Mutations in a nanobody designed against a streptococcal histidine phosphatase family protein

The starting design is a 118-residue nanobody (VHH) that sits on a mostly helical patch of a Streptococcus histidine phosphatase family protein, using all three CDRs and part of its framework.

Target sequence: MMTLYMMRHGETDYNAQRRFYGSSDVPLNAKGRQQAIAMAEQVVAVPIERVYVSSLRRTQETAELVFGGAYALEVVKDWDEKGFGAWEGLTADQIEAAYPSQWLAWLERPFDVTPPAAEPFHQFRERVQAAARALNLGASSASVAIVGHLGVLRLLYQELVDPAAVFWEIDFPQGQVICLHQDDKGQWSCQSLAGVN

Starting binder: EVQLVESGGGLVQPGGSLRLSCAASDYTDDIYLMGWYRQAPGKGREFVAAISRGSNTLYADSVKGRFTISRDNSKNTVYLQMNSLRAEDTAVYYCAALELGDRLRYYWGQGTQVTVSS

Predicted complex (target, then binder):
Amino acid sequence: MMTLYMMRHGETDYNAQRRFYGSSDVPLNAKGRQQAIAMAEQVVAVPIERVYVSSLRRTQETAELVFGGAYALEVVKDWDEKGFGAWEGLTADQIEAAYPSQWLAWLERPFDVTPPAAEPFHQFRERVQAAARALNLGASSASVAIVGHLGVLRLLYQELVDPAAVFWEIDFPQGQVICLHQDDKGQWSCQSLAGVN
Amino acid sequence: EVQLVESGGGLVQPGGSLRLSCAASDYTDDIYLMGWYRQAPGKGREFVAAISRGSNTLYADSVKGRFTISRDNSKNTVYLQMNSLRAEDTAVYYCAALELGDRLRYYWGQGTQVTVSS
Repeated sequence: MMTLYMMRHGETDYNAQRRFYGSSDVPLNAKGRQQAIAMAEQVVAVPIERVYVSSLRRTQETAELVFGGAYALEVVKDWDEKGFGAWEGLTADQIEAAYPSQWLAWLERPFDVTPPAAEPFHQFRERVQAAARALNLGASSASVAIVGHLGVLRLLYQELVDPAAVFWEIDFPQGQVICLHQDDKGQWSCQSLAGVN
Repeated sequence: EVQLVESGGGLVQPGGSLRLSCAASDYTDDIYLMGWYRQAPGKGREFVAAISRGSNTLYADSVKGRFTISRDNSKNTVYLQMNSLRAEDTAVYYCAALELGDRLRYYWGQGTQVTVSS
């Protein structure tokens, strides 16, 4: 039996400005810090054994606010968000203006089209899911927290919980802790915790 | 949520023309692509044409040179002008809108029948 406490990092200015990014090391904004404080309230009384973060500031800043330094944060570099290369820091309208053909192609086939100088999606998927297997998370009987990026959390959900889940339909709202519990039959249930976004 | 209403389908002879319309309501700044898909009996849904928010267009190879997608700048309405119609163009045509945010999400109309028959 395993319990996962999965949290998307709090809002950054790039989220608020609708900019594409993954590898850019953008810190939380004021709303993002408030979202982390709301998540801290949701986990104050739950048993957590390990806390995983990415190497990027936004996950580490979020985890520090959620856990108050009570845990050593275990950095998983392979859980850094997908790099968007030349599109990093651009809005959708800016991308279309500068890269119209590649933009249309990506909208149609986002898993097969790689933006200029970006990380291919299949390479991103493999590094995220291989790290989960290397940490033996799917076979663990533990309570684990993951503070991560939306794309990473989606891939972890597919690897650990439901391989048939549709990537774009998996959601981890900022400011909410998603609690996933595996029973003794290996069946997963999703329990939301009360919180403020 | 965006809602899509198609019109303009019907029966036409080979070589004829039709113009499909798709009116979008509750259109948001998150809609980046609108377009048309079609589904023939016993087949899967296939891409036909799309127009982006920046008015860039994309066409399936099977319709290039015969179909033209356009947008009314003032009304959130997308048109598909279908010329030189062939029997293989017979299908239900669906308007689609692509929302881009934390997810890529398609919204679909109910479809309009196009039948090309002599």

Numbering runs sequentially along each chain, with no antibody scheme. In CDR1, binder D30 pairs with target R18, and binder Y32 rests on target A92 and W103. Framework Y37 and CDR2 S52 hydrogen-bond to target E108 and E96, respectively. CDR3 lies across target F20, W103, L107, P110 and W168, and its D102 forms a salt bridge with target R8. All structures and binding changes here are computational predictions, not measurements.

The binder is changed by L98V, and predicted binding improves. In CDR3, the leucine lies against target L107, which the shorter valine only grazes. Meanwhile, binder L33 and S52 gain contact with target L104, and binder F47 with target E108. Trimming this side chain may let the surrounding surface settle closer. This mutant becomes the parent.

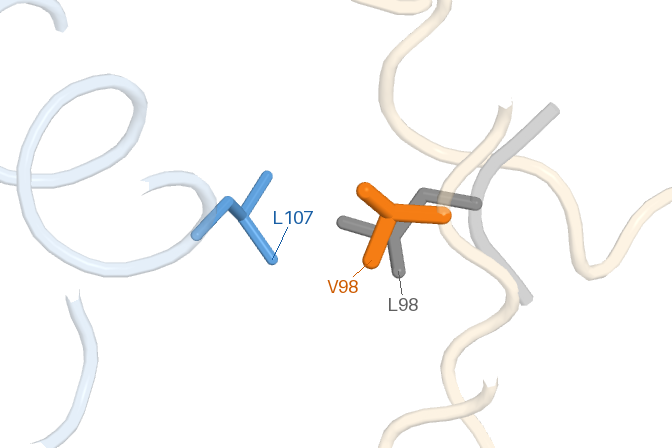
L98V beside target L107, with the old side chain in gray, the new one in orange and target residues in blue. In every panel, a dashed line is a polar contact in that particular model; a bond that most other predictions lack is treated as absent in the text.

The L104Y mutant is predicted to bind the target worse than the parent. This CDR3 leucine sits among target W106, P110 and W168. Tyrosine trades W106 for target L107, hydrogen-bonding to its backbone, but binder L100 loses target F20 and binder R103 loses target W168. The larger ring may be displacing the rest of the loop.

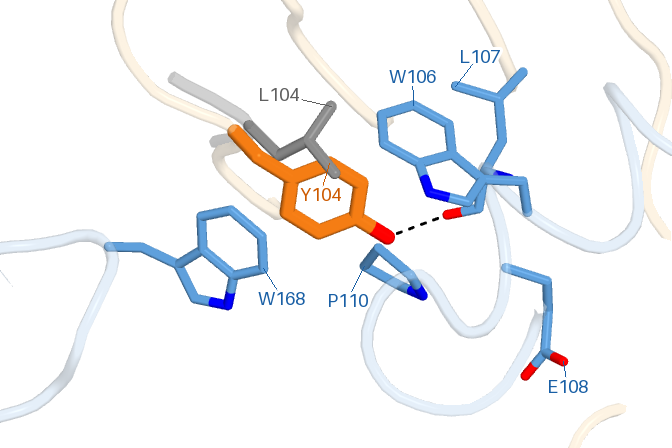
L104Y with target W106, L107, P110 and W168.

With S52T, modelled binding is far weaker than the parent's. Threonine keeps the CDR2 hydrogen bond to target E96 but gives up contact with target L104. Binder L33 also comes off target L104 and L107, and binder F47 off target E108. There seems to be too little room for the added methyl group.

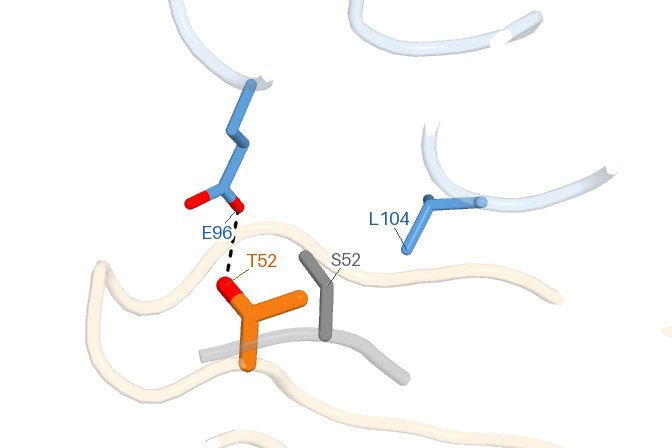
S52T with target E96 and L104.

Changing the binder by Y106R enhances predicted binding. The CDR3 tyrosine hydrogen-bonds to the backbone of target L107. Arginine keeps that bond and engages target E108 through both a backbone hydrogen bond and a salt bridge. A positive group with several donors plausibly suits this cluster of carbonyls and a carboxylate. The parent is now L98V+Y106R.

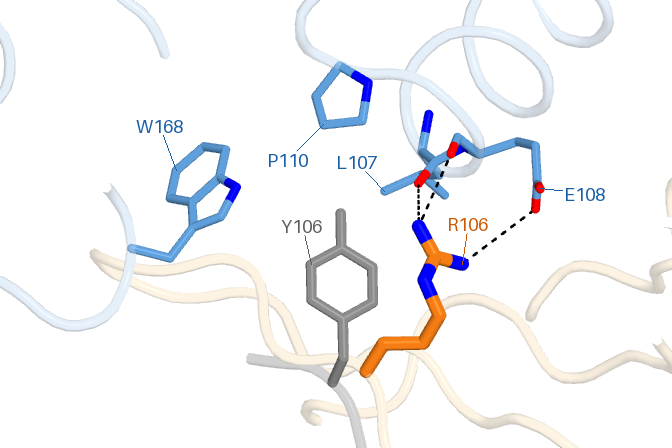
Y106R with target L107, E108, P110 and W168.

The T57P mutant is expected to bind much worse than the parent. The CDR2 threonine only brushes target L104, and proline makes no lasting contact. Farther away, binder Y37 and F47 stop packing against target E108, and binder L33 leaves target L107. Proline restricts the backbone and lacks an amide hydrogen, so it may distort the segment supporting this face.

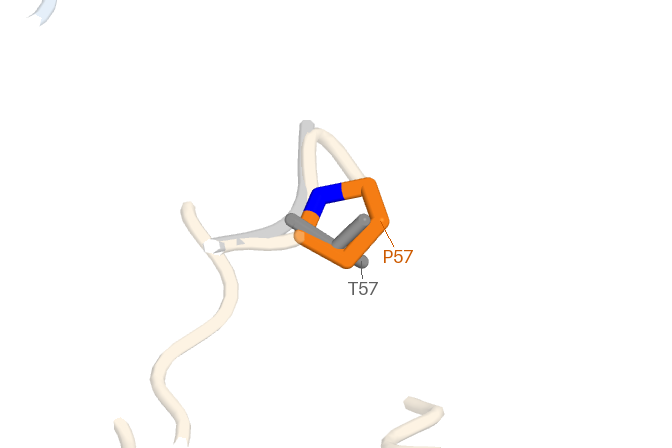
T57P, with the old binder laid onto the new pose.

With Y32I, computed binding falls far below the parent's. The CDR1 tyrosine covers target A92 and W103, whereas isoleucine touches target L107 instead. Neighboring binder L33 also loses target L104. Hydrophobicity alone appears insufficient here, perhaps because a branched aliphatic chain lacks the ring's reach and flat face.

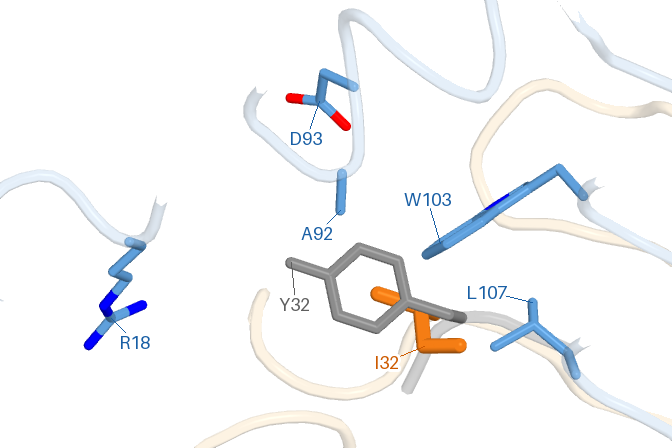
Y32I with target A92, W103 and L107.

The binder is changed by R103L, and predicted binding is impaired. This CDR3 arginine lies on target W168 and forms salt bridges with target E169 and D171, though it is near the like-charged target R154. Leucine contacts only D171, and binder D102 loses its packing against target L150. Setting a nonpolar group against a carboxylate may be part of the cost.

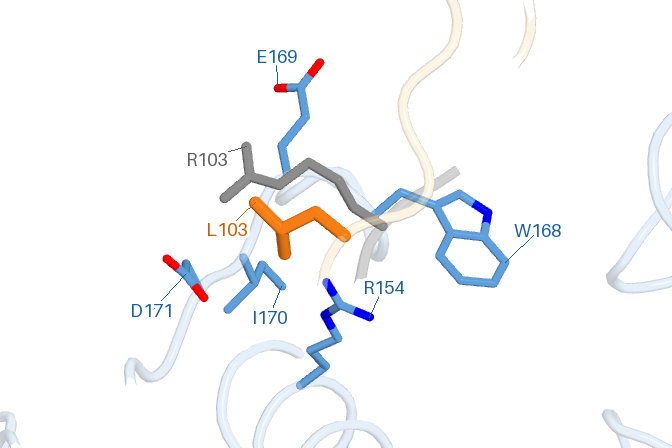
R103L with target R154, W168, E169 and D171.

The S52A mutant is predicted to bind about as well as the parent, which is kept. Alanine cannot hydrogen-bond to target E96, but it stays against target L104. Threonine keeps that bond and fares far worse, so a compact fit seems to matter more here than the hydroxyl.

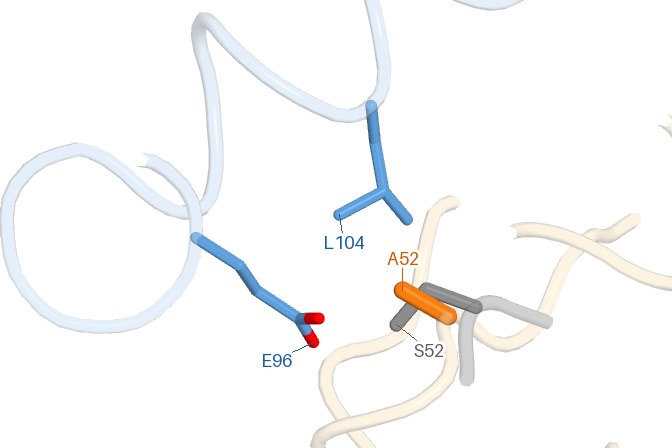
S52A with target E96 and L104.

With R103G, modelled binding is about as strong as the parent's, and the mutation is not carried forward. Glycine just skims target R154 and W168, and the salt bridges to target E169 and D171 disappear, as does the one from binder R106 to target E108. Lost salt bridges alone are therefore unlikely to explain R103L. Glycine may break even by removing the repulsion from R154 without pressing a nonpolar side chain onto D171.

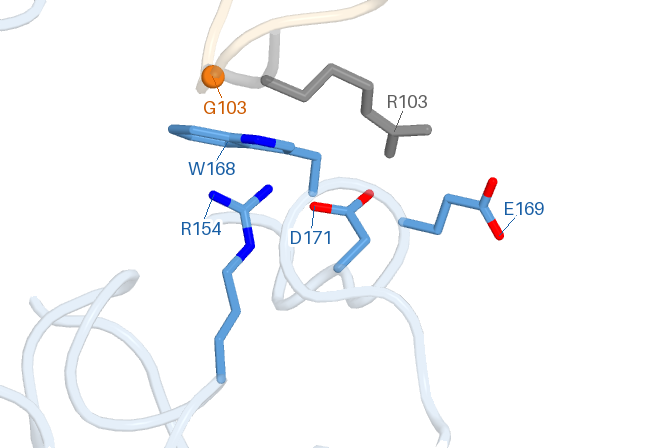
R103G with target R154, W168, E169 and D171.

Changing the binder by Y32N weakens predicted binding. Asparagine keeps target W103 and picks up target L107, but no longer reaches target A92. Both replacements at this position lose A92, which supports the idea that the ring is useful for spanning it and W103 together.

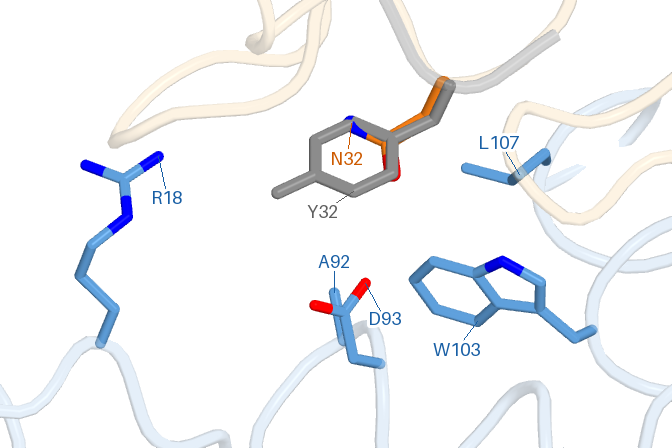
Y32N with target A92, W103 and L107.

The D30R mutant is expected to bind about as well as the parent and is not adopted. The charge reversal replaces a salt bridge to target R18 with contact between two arginines. Binder D29 takes over the pairing with R18, which probably cushions the change.

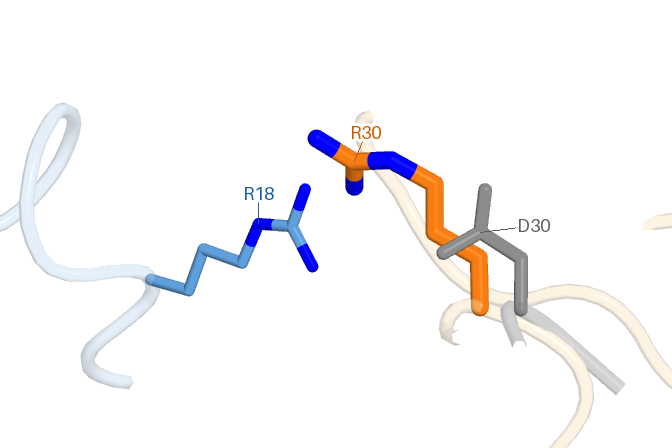
D30R with target R18.

With L104R, computed binding is much weaker than the parent's. The parent's leucine nestles among target L107, P110 and W168. Arginine keeps the latter two and swaps packing on L107 for a hydrogen bond to its backbone, while binder L33, N56 and L100 each lose a contact. As with tyrosine, the new bond apparently cannot pay for a larger, more polar group in a hydrophobic site.

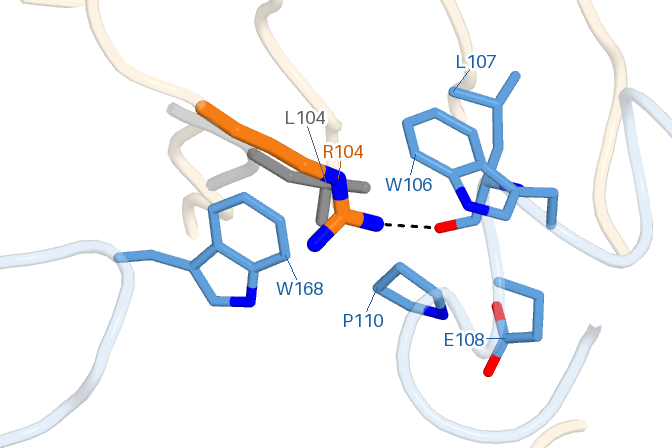
L104R with target W106, L107, P110 and W168.

The binder is changed by T57S, with no net effect on predicted binding, so the parent stands. Serine, like threonine, makes only glancing contact with target L104, and the other contacts are unchanged. This fits a backbone explanation for the proline result.

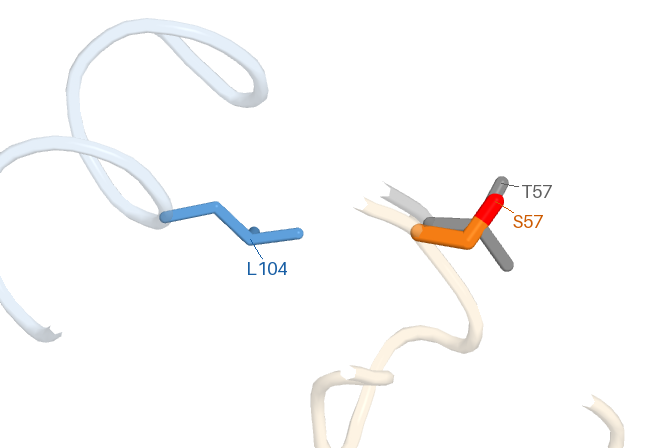
T57S with target L104.

The S52D mutant is predicted to bind far worse than the parent. Aspartate still touches target L104, but puts a negative charge beside target E96, where serine makes a hydrogen bond. Binder N56 also loses its bond to E96 and its contact with target P100. Repulsion likely adds to the cost of a larger side chain.

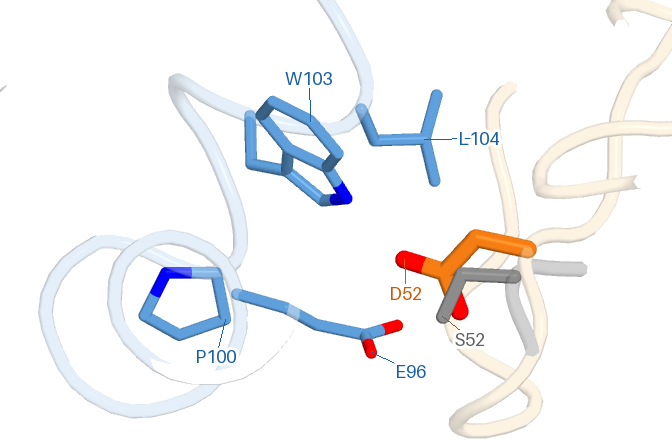
S52D with target E96, P100, W103 and L104.

With L100I, modelled binding is weaker than the parent's. The CDR3 leucine meets three aromatic target residues, F20, W103 and W106. Isoleucine keeps W103 and gains target L107 but misses the other two rings. Since the side chains are isomers, the position of the branch is the likely cause.

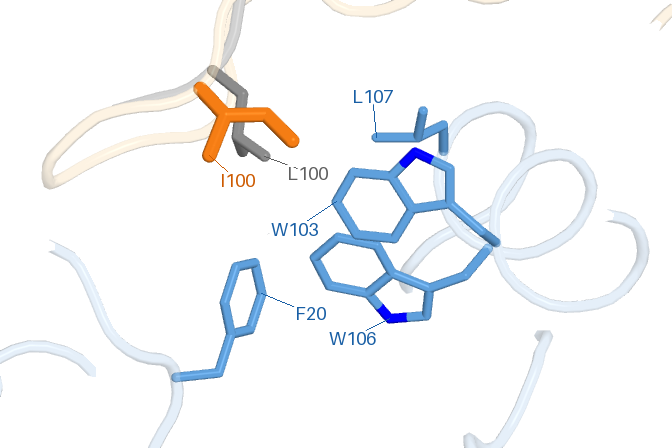
L100I with target F20, W103, W106 and L107.

The best design overall is L98V+Y106R. It is predicted to bind far better than the starting design, and its interface is modelled with confidence.

Final binder: EVQLVESGGGLVQPGGSLRLSCAASDYTDDIYLMGWYRQAPGKGREFVAAISRGSNTLYADSVKGRFTISRDNSKNTVYLQMNSLRAEDTAVYYCAAVELGDRLRRYWGQGTQVTVSS

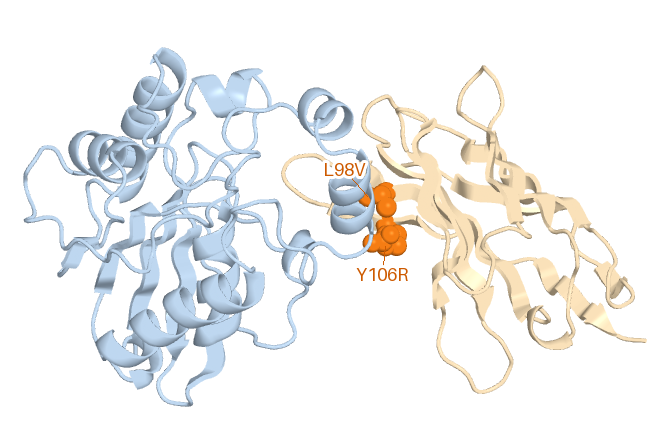
The whole final complex, with the target in pale blue, the binder in pale orange and the side chains changed by L98V+Y106R as orange spheres.

Against this target, the predictions favor a closely fitted hydrophobic center with polar contacts around it. The binder does best with an aromatic Y32 across target A92 and W103, leucine at 100 among target F20, W103 and W106, and leucine at 104 against target L107, P110 and W168. Valine is preferred to leucine at binder position 98, position 52 needs a small residue such as serine or alanine, and arginine at 106 suits target E108 and the adjacent backbone. Binder Y37 and D102 also make polar contacts, with target E108 and R8, although no mutant tests them.

The modelled salt bridges from binder positions 30 and 103 appear dispensable, though 103 accepts glycine more readily than leucine. On the binder, the predictions argue against branching or negative charge at 52, proline at 57, losing the ring at 32, isoleucine at 100, and bulky polar residues at 104, even when they add a hydrogen bond.